# Nanobody design against a Mesorhizobium DUF982 domain-containing protein

Target, the DUF982 domain-containing protein: MNATTFSSPVFVKDGNCIVREIVSIDGAIDFLEQWPESRRDLIHETALKACYDAHDGYRPVSVVRKAFISFAKRACILEDPTSVVPWIAPSKSGSGTVGV

Starting nanobody, numbered sequentially along the chain: QVQLVESGGGLVQAGGSLRLSCAASGRTFSLKVMGWFRQAQGKEREFVATIELGNGDRYYTNSVKGRFTISRDDATNTVYLQMNSLKPEDTAIYYCAATERPPSEELFNNLDSWYWGQGTQVTVSS

The two are predicted to dock like this:
Amino acid sequence: MNATTFSSPVFVKDGNCIVREIVSIDGAIDFLEQWPESRRDLIHETALKACYDAHDGYRPVSVVRKAFISFAKRACILEDPTSVVPWIAPSKSGSGTVGV
Amino acid sequence: QVQLVESGGGLVQAGGSLRLSCAASGRTFSLKVMGWFRQAQGKEREFVATIELGNGDRYYTNSVKGRFTISRDDATNTVYLQMNSLKPEDTAIYYCAATERPPSEELFNNLDSWYWGQGTQVTVSS
């Protein structure tokens, strides 16, 4: 298989006004390979390695999805797929959301 | 070399839904991105949503994320735009677009890089 689909898509910011929906290992590889070299760190390296390992059949797709999400969180680009709901959507605690 | 035929436009009340379709024909095997732009009266044509044909990744302008969903049917070379929670400001001519270039924010702002359909009118009344 040249592409293996995530169990659910991962949404990321891709530029100033664009949201990108990553649906597969191939899409994750493409995103990680275009990431600026000056901003590549251990989390980026771990995610990209996981993508290549899964592409070669040595790692589960679910592990790749988790690694990509960890990268996106570290890079502060992870998006909520239901962002039509209020961006101050109810959190598990109300104390941190006042003022958004 | 590429022909794009849109359908599915029409009049709908605010909060309603529409589904647009675009069938591509001709030399389609080299296409890398298909999707939708829109042009409201008196405004410039703007990016709405695209799908990258190789990896299936989807791209949305912020104002439609969570409301619009792009999809495709590879067997028929057709892309769809499901538009939910429509607002009067979504009123525009919607154009199917396709390109042989890889997606980027620069590409979405470069109207000369796309093959265009003839457009379909979407009107959202309050």

All structures and binding outcomes here were computed, and none was measured in an experiment.

## Round 1: Y59T/E105F

In the binder's CDR2, Y59 lay against the target's I18 and R20 and hydrogen-bonded to R20. E105, in CDR3, touched the target's I18 and bonded to its N16 backbone. The double mutant scored far below the parent, the starting design. It could not be placed reliably on the target, perhaps because both hydrogen bonds were at stake.

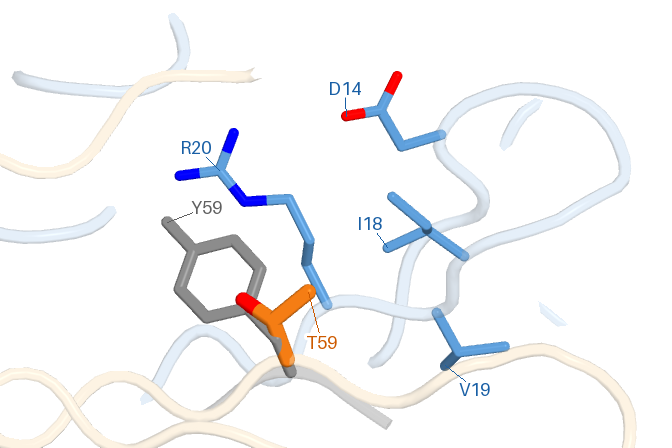
Y59T near target D14, I18, V19 and R20, with the old side chain gray, the new one orange and target residues blue. These views use one predicted model apiece and draw its polar contacts as dashes; only those that persist from model to model count as bonds in the text.

## Round 2: E105D

This mutation shortened E105, the binder's link to target N16 and I18, while keeping its charge. The variant underperformed the parent in silico. Its binding mode was uncertain; a shorter acid may have held its charge poorly beside the loop containing the target's acidic D14.

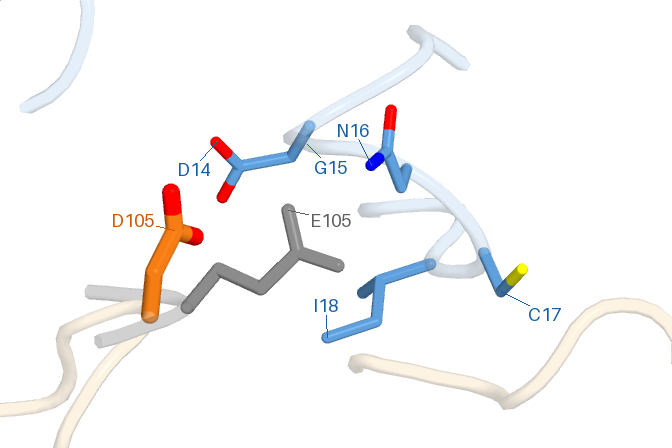
E105D beside target residues D14 to I18.

## Round 3: N55H/G56L

In CDR2, N55 rested on target D26 and G27, hydrogen-bonded to D30 and made a backbone bond to S24. G56 only grazed target V23. The pair came out behind in the prediction. H55 touched D26, G27 and D30 without either hydrogen bond, L56 added no real contact, and binder K87 met target W87. The lost bonds may have mattered, as may the bulk replacing a flexible glycine.

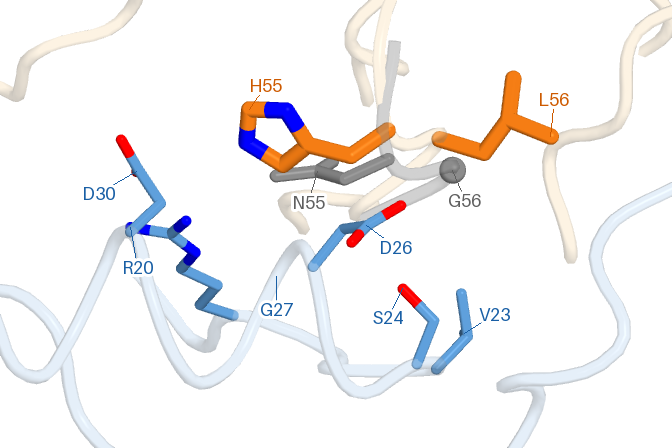
N55H/G56L with target V23, S24, D26, G27 and D30.

## Round 4: N55I/Y59M

Nonpolar side chains replaced N55, which bonded to target D30, and Y59, which covered target I18 and R20. Predicted affinity was far lower than the parent's. No dependable complex emerged, so the cost of the branched isoleucine could not be separated from that of losing the ring.

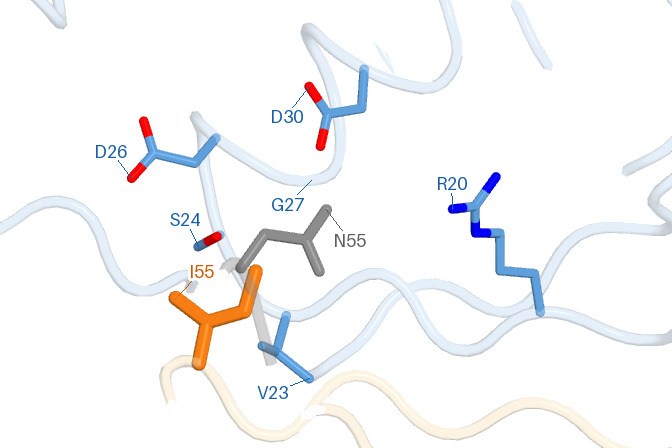
N55I near target S24, D26, G27 and D30.

## Round 5: D57K/F108Y

D57, in CDR2, formed a salt bridge with target R20, touched I22 and G27, and bonded to the V23 backbone. F108, in CDR3, leaned on target I18. This variant fell far behind in the prediction and had no trustworthy placement. A lysine facing R20 would likely turn attraction into repulsion, though the added hydroxyl at 108 could also have contributed.

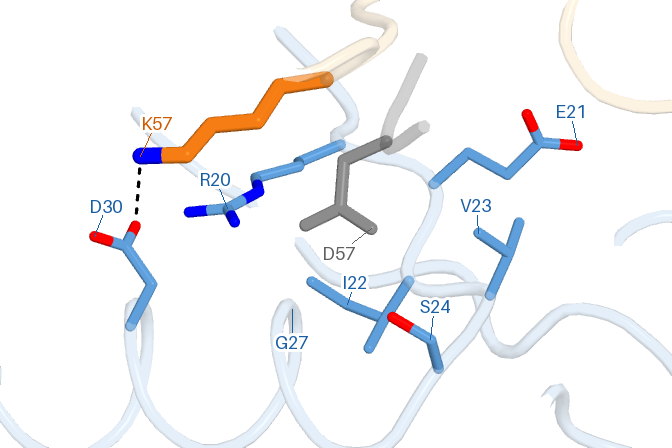
D57K with target R20 to S24, G27 and D30.

## Round 6: R58L/Y59T

R58, in CDR2, paired backbones with target E21 and also formed a salt bridge with it, while Y59 lay over target I18 and R20. The mutant underperformed by a wide margin in silico, and its position on the target was unresolved. It shared Y59T with round 1, casting suspicion on the missing ring.

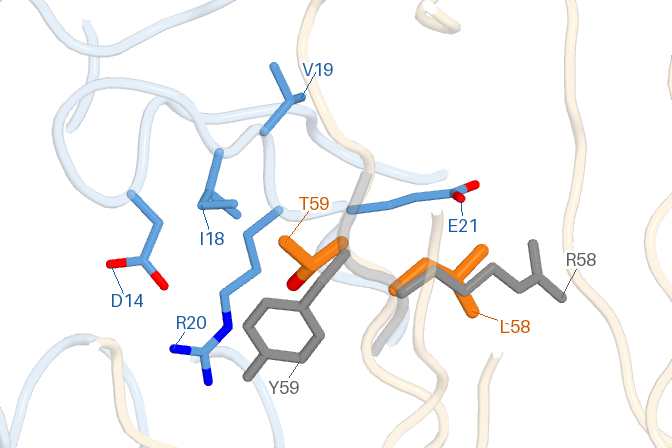
R58L/Y59T laid onto the earlier design's pose, with target D14 and I18 to E21.

## Round 7: R58K/E105R

R58, the partner of target E21, kept its positive charge, while E105, next to target N16 and I18, had its charge reversed. The result scored far below the parent. With no reliable structure to inspect, the more drastic change at 105 was only a plausible culprit.

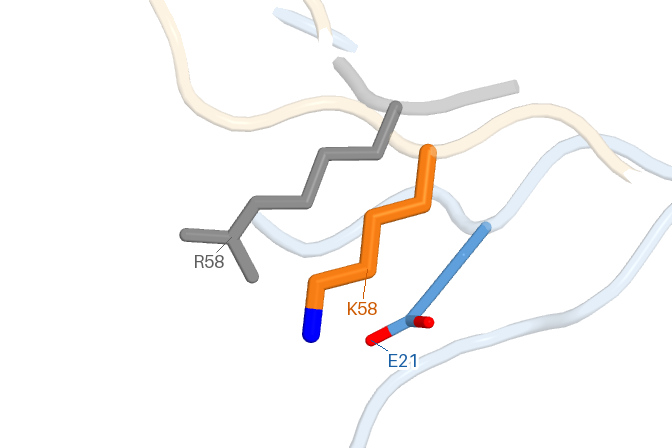
R58K beside target E21.

## Round 8: S30I/S113K

Neither S30 in CDR1 nor S113 in CDR3 touched the target consistently. Predicted affinity was about unchanged. The new side chains also stayed clear of the target, which probably explained the indifference, and the parent was retained.

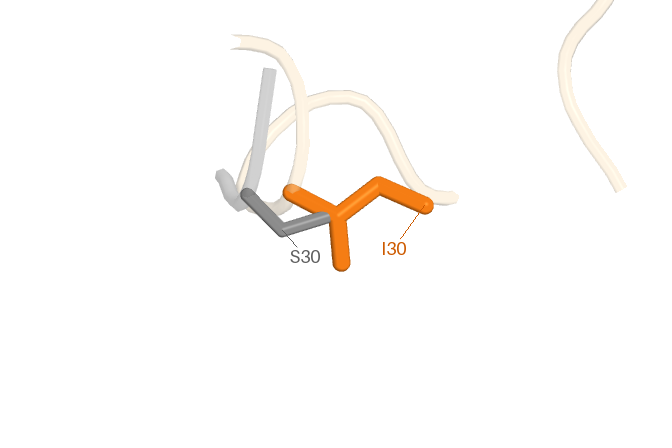
S30I, with no target residue close enough to draw.

## Round 9: V33A

V33, in CDR1, had no lasting contact with the target. Trimming it to alanine outperformed the parent in silico, and the mutation was carried forward. A33 made no regular contact either, so the contacts did not explain the gain; an indirect effect on the neighboring loops was possible.

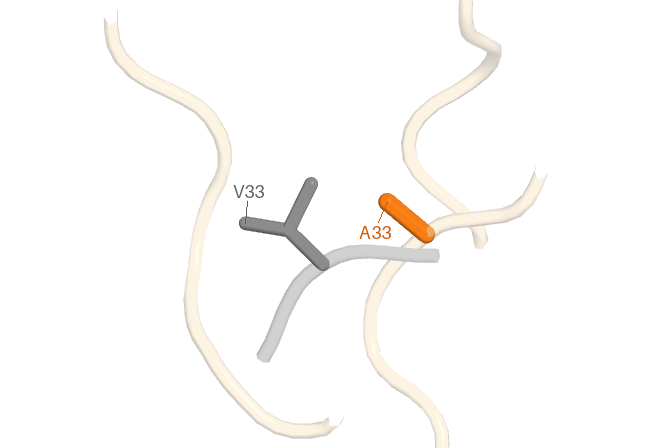
V33A, with no target residue within drawing range.

## Round 10: E52D/N55L

In CDR2, E52 sat close to the like-charged target D30. N55 hydrogen-bonded to D30 and rested on target D26 and G27. The double mutant came out ahead in the prediction and became the parent. D52 stayed away from the target, L55 lay across D26, G27 and D30, and binder D57 gained contact with target E21. Less repulsion and a good leucine fit against the helix could both have helped, despite the lost hydrogen bond.

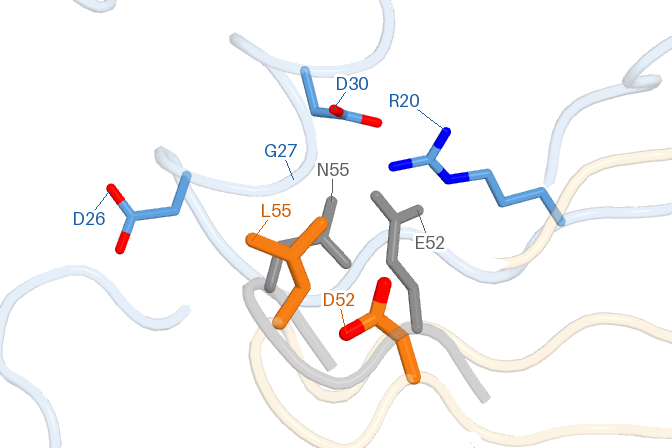
E52D/N55L with target R20, D26, G27 and D30.

## Round 11: E105N

In this parent, E105 touched target G15 and I18 and bonded to the backbones of N16 and C17. Asparagine scored level with it and was not adopted. N105 bonded instead to the backbone and side chain of target D14, apparently an even trade. A neutral amide can donate hydrogen bonds to an acid, which might explain why it was tolerated when the similarly sized aspartate of round 2 was not.

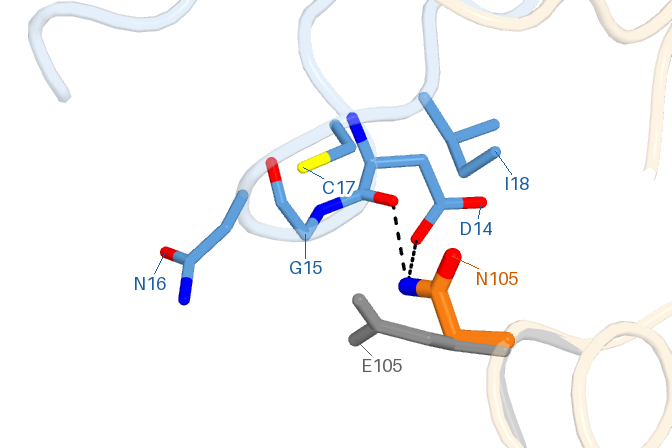
E105N beside target residues D14 to I18.

## Round 12: L55F/Y59N

L55 covered target D26, G27 and D30, while Y59 lay on target I18 and R20 and bonded to R20. Predicted affinity dropped sharply. Both replacements kept the same neighbors, but the bond to R20 disappeared, as did binder D57's contact with target E21. New contacts from framework Y60, K65 and F68 to target W87 did not compensate. Asparagine may have offered too little surface, or phenylalanine too much bulk.

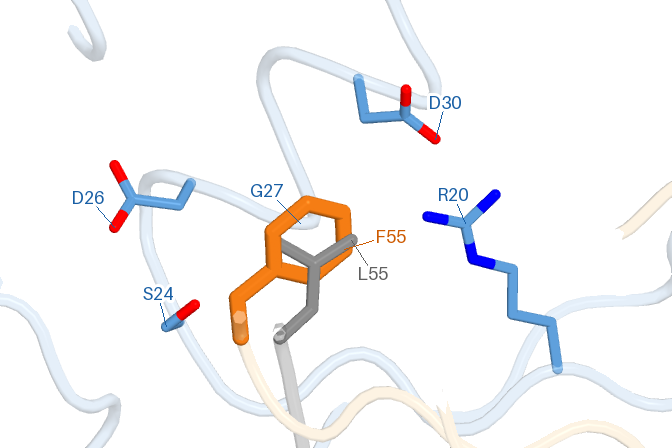
L55F with target R20, S24, D26, G27 and D30.

## Round 13: D57N/Y59W

Both original residues engaged target R20, D57 by a salt bridge and Y59 by a hydrogen bond. D57 also touched target E21 and I22 and bonded to the V23 backbone, while Y59 covered I18. The pair scored far below the parent. The binder shifted: N57 bonded to target D30, W59 reached D14 while still touching I18 and R20, and L55 left D26 and G27. Losing the salt bridge while enlarging the ring probably unseated CDR2.

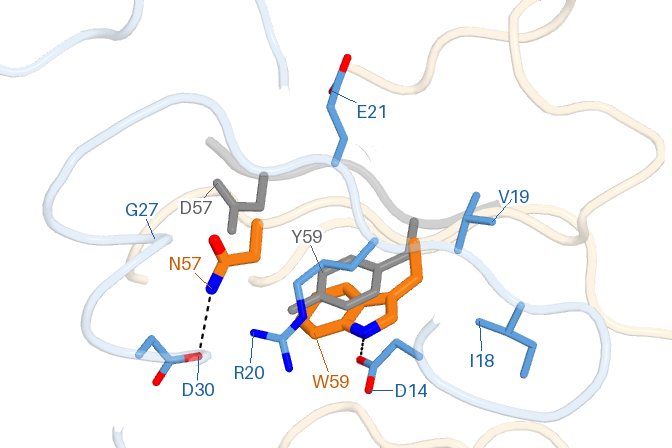
D57N/Y59W with target D14, I18 to E21, G27 and D30.

## Round 14: L55N/D57E

L55, lying on the target helix at D26, G27 and D30, reverted to asparagine, and D57, the partner of target R20, was lengthened. This combination came out far behind in the prediction, without a credible docked structure. Glutamate kept the charge but may not have suited the spacing between target R20 and V23; the reversion could equally have been responsible.

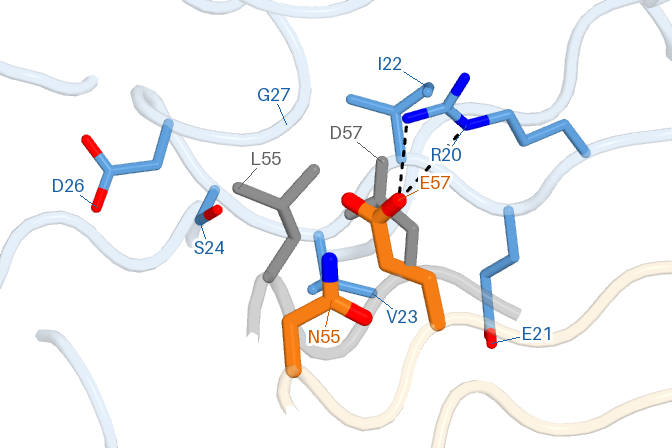
L55N/D57E with target R20 to S24, D26 and G27.

## Round 15: G56R/R58S

G56 only brushed target V23, whereas R58 held target E21 through backbone pairing, side-chain contact and a salt bridge. The variant outperformed the parent in silico, and both mutations were kept. S58 preserved the backbone bond and the contact with E21, showing that the salt bridge was dispensable here. R56 still only skimmed V23. The contacts did not account for the improvement, and neither mutation could be credited alone.

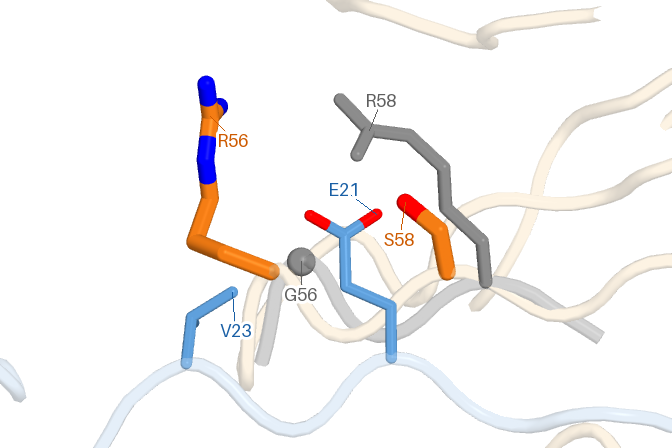
G56R/R58S near target E21 and V23.

## Round 16: L55N

This time the only change was the reversion of L55, which spanned target D26, G27 and D30. Predicted affinity was far lower. N55 touched D26 and G27 and regained its hydrogen bond to D30, yet that was not enough. Leucine's nonpolar surface probably suited the flat patch at G27 better, which supported a role for N55L in round 10.

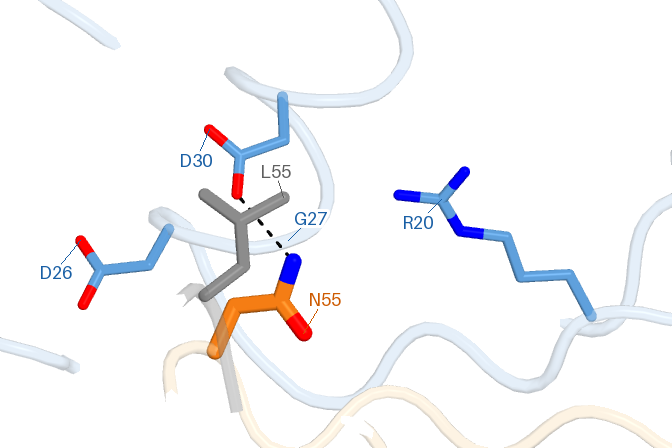
L55N with target R20, D26, G27 and D30.

## Round 17: D57N/F108Y

D57 lost the charge it used to pair with target R20, and F108, which contacted target I18, gained a hydroxyl. The mutant underperformed heavily in silico and could not be positioned with any certainty. Like round 13, it implicated the salt bridge, although F108Y was never tested alone.

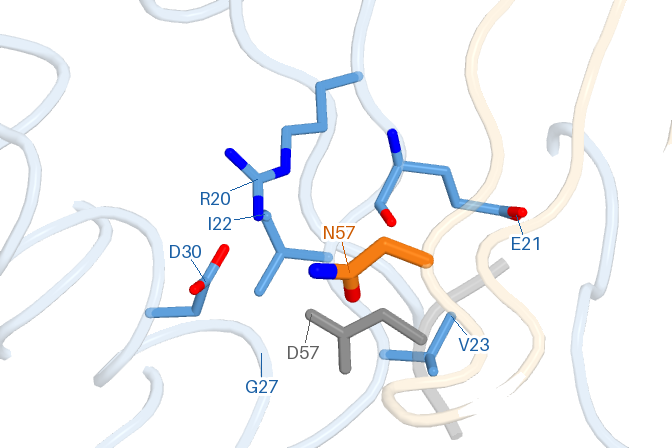
D57N with target R20 to V23, G27 and D30.

## Round 18: Y59F

This mutation removed only the hydroxyl from Y59, which covered target I18 and R20 and hydrogen-bonded to R20. The variant came out about even in the prediction, and tyrosine was retained. F59 kept both contacts without the bond, suggesting that the ring did most of the work.

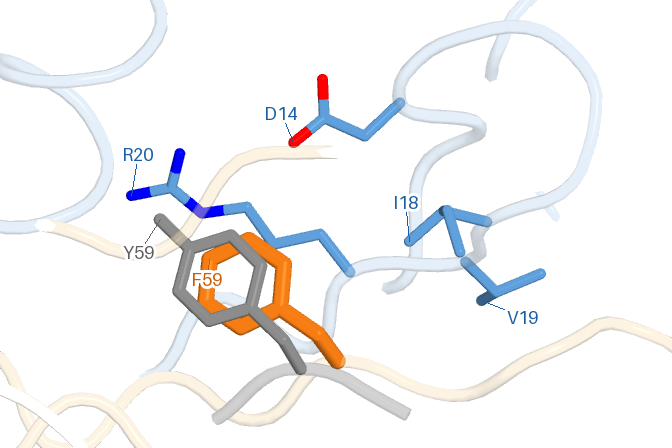
Y59F with target D14, I18, V19 and R20.

## Round 19: D57Y/E105P

D57 was anchored to target R20 and the V23 backbone, and E105 to the backbones of target N16 and C17. Replacing both scored far below the parent and left the binding mode undetermined. Tyrosine could not form the salt bridge, and proline had no polar side chain and may have distorted CDR3, so either could have been costly.

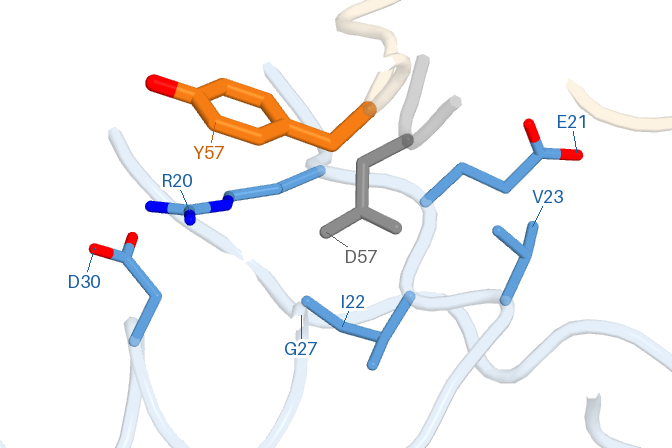
D57Y with target R20 to V23, G27 and D30.

## The final design and what the target favors

The best design came from round 15 and carried V33A/E52D/N55L/G56R/R58S. Its predicted affinity was far higher than the starting design's, and its interface was modelled with confidence.

Final sequence: QVQLVESGGGLVQAGGSLRLSCAASGRTFSLKAMGWFRQAQGKEREFVATIDLGLRDSYYTNSVKGRFTISRDDATNTVYLQMNSLKPEDTAIYYCAATERPPSEELFNNLDSWYWGQGTQVTVSS

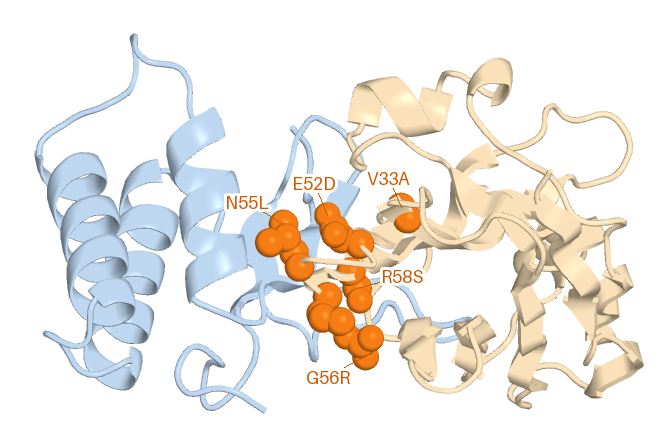
The final complex, with the target pale blue, the binder pale orange and side chains that differ from the start as orange spheres.

The modelled interface ran along the target's C17 to V23 segment. Binder S58, Y60 and N62 paired backbones with target E21, V19 and C17, respectively, and F47, Y59 and F108 clustered on target I18. At the edge, binder K65 formed a salt bridge with target E79, R67 touched V84, and A14, K87 and P88 met the target's W87. None of those framework positions was mutated.

The predictions favored aspartate at binder position 57, facing target R20, and a tyrosine or phenylalanine ring at 59, over I18 and R20. At 55 they favored leucine against the helix at D26, G27 and D30 over an asparagine that hydrogen-bonded there. Position 105 accepted glutamate or asparagine, each bonding to the target's D14 to C17 loop, and position 58 did not need a positive charge. Alanine at 33 was preferred for unclear reasons, while D52 and R56 were supported only as members of pairs.

The clearest changes to avoid were L55N and E105D, each unfavorable alone in the predictions. Every variant that replaced D57, put anything but phenylalanine in place of Y59, or carried F108Y also scored far below its parent, although each had a second mutation that could share the blame.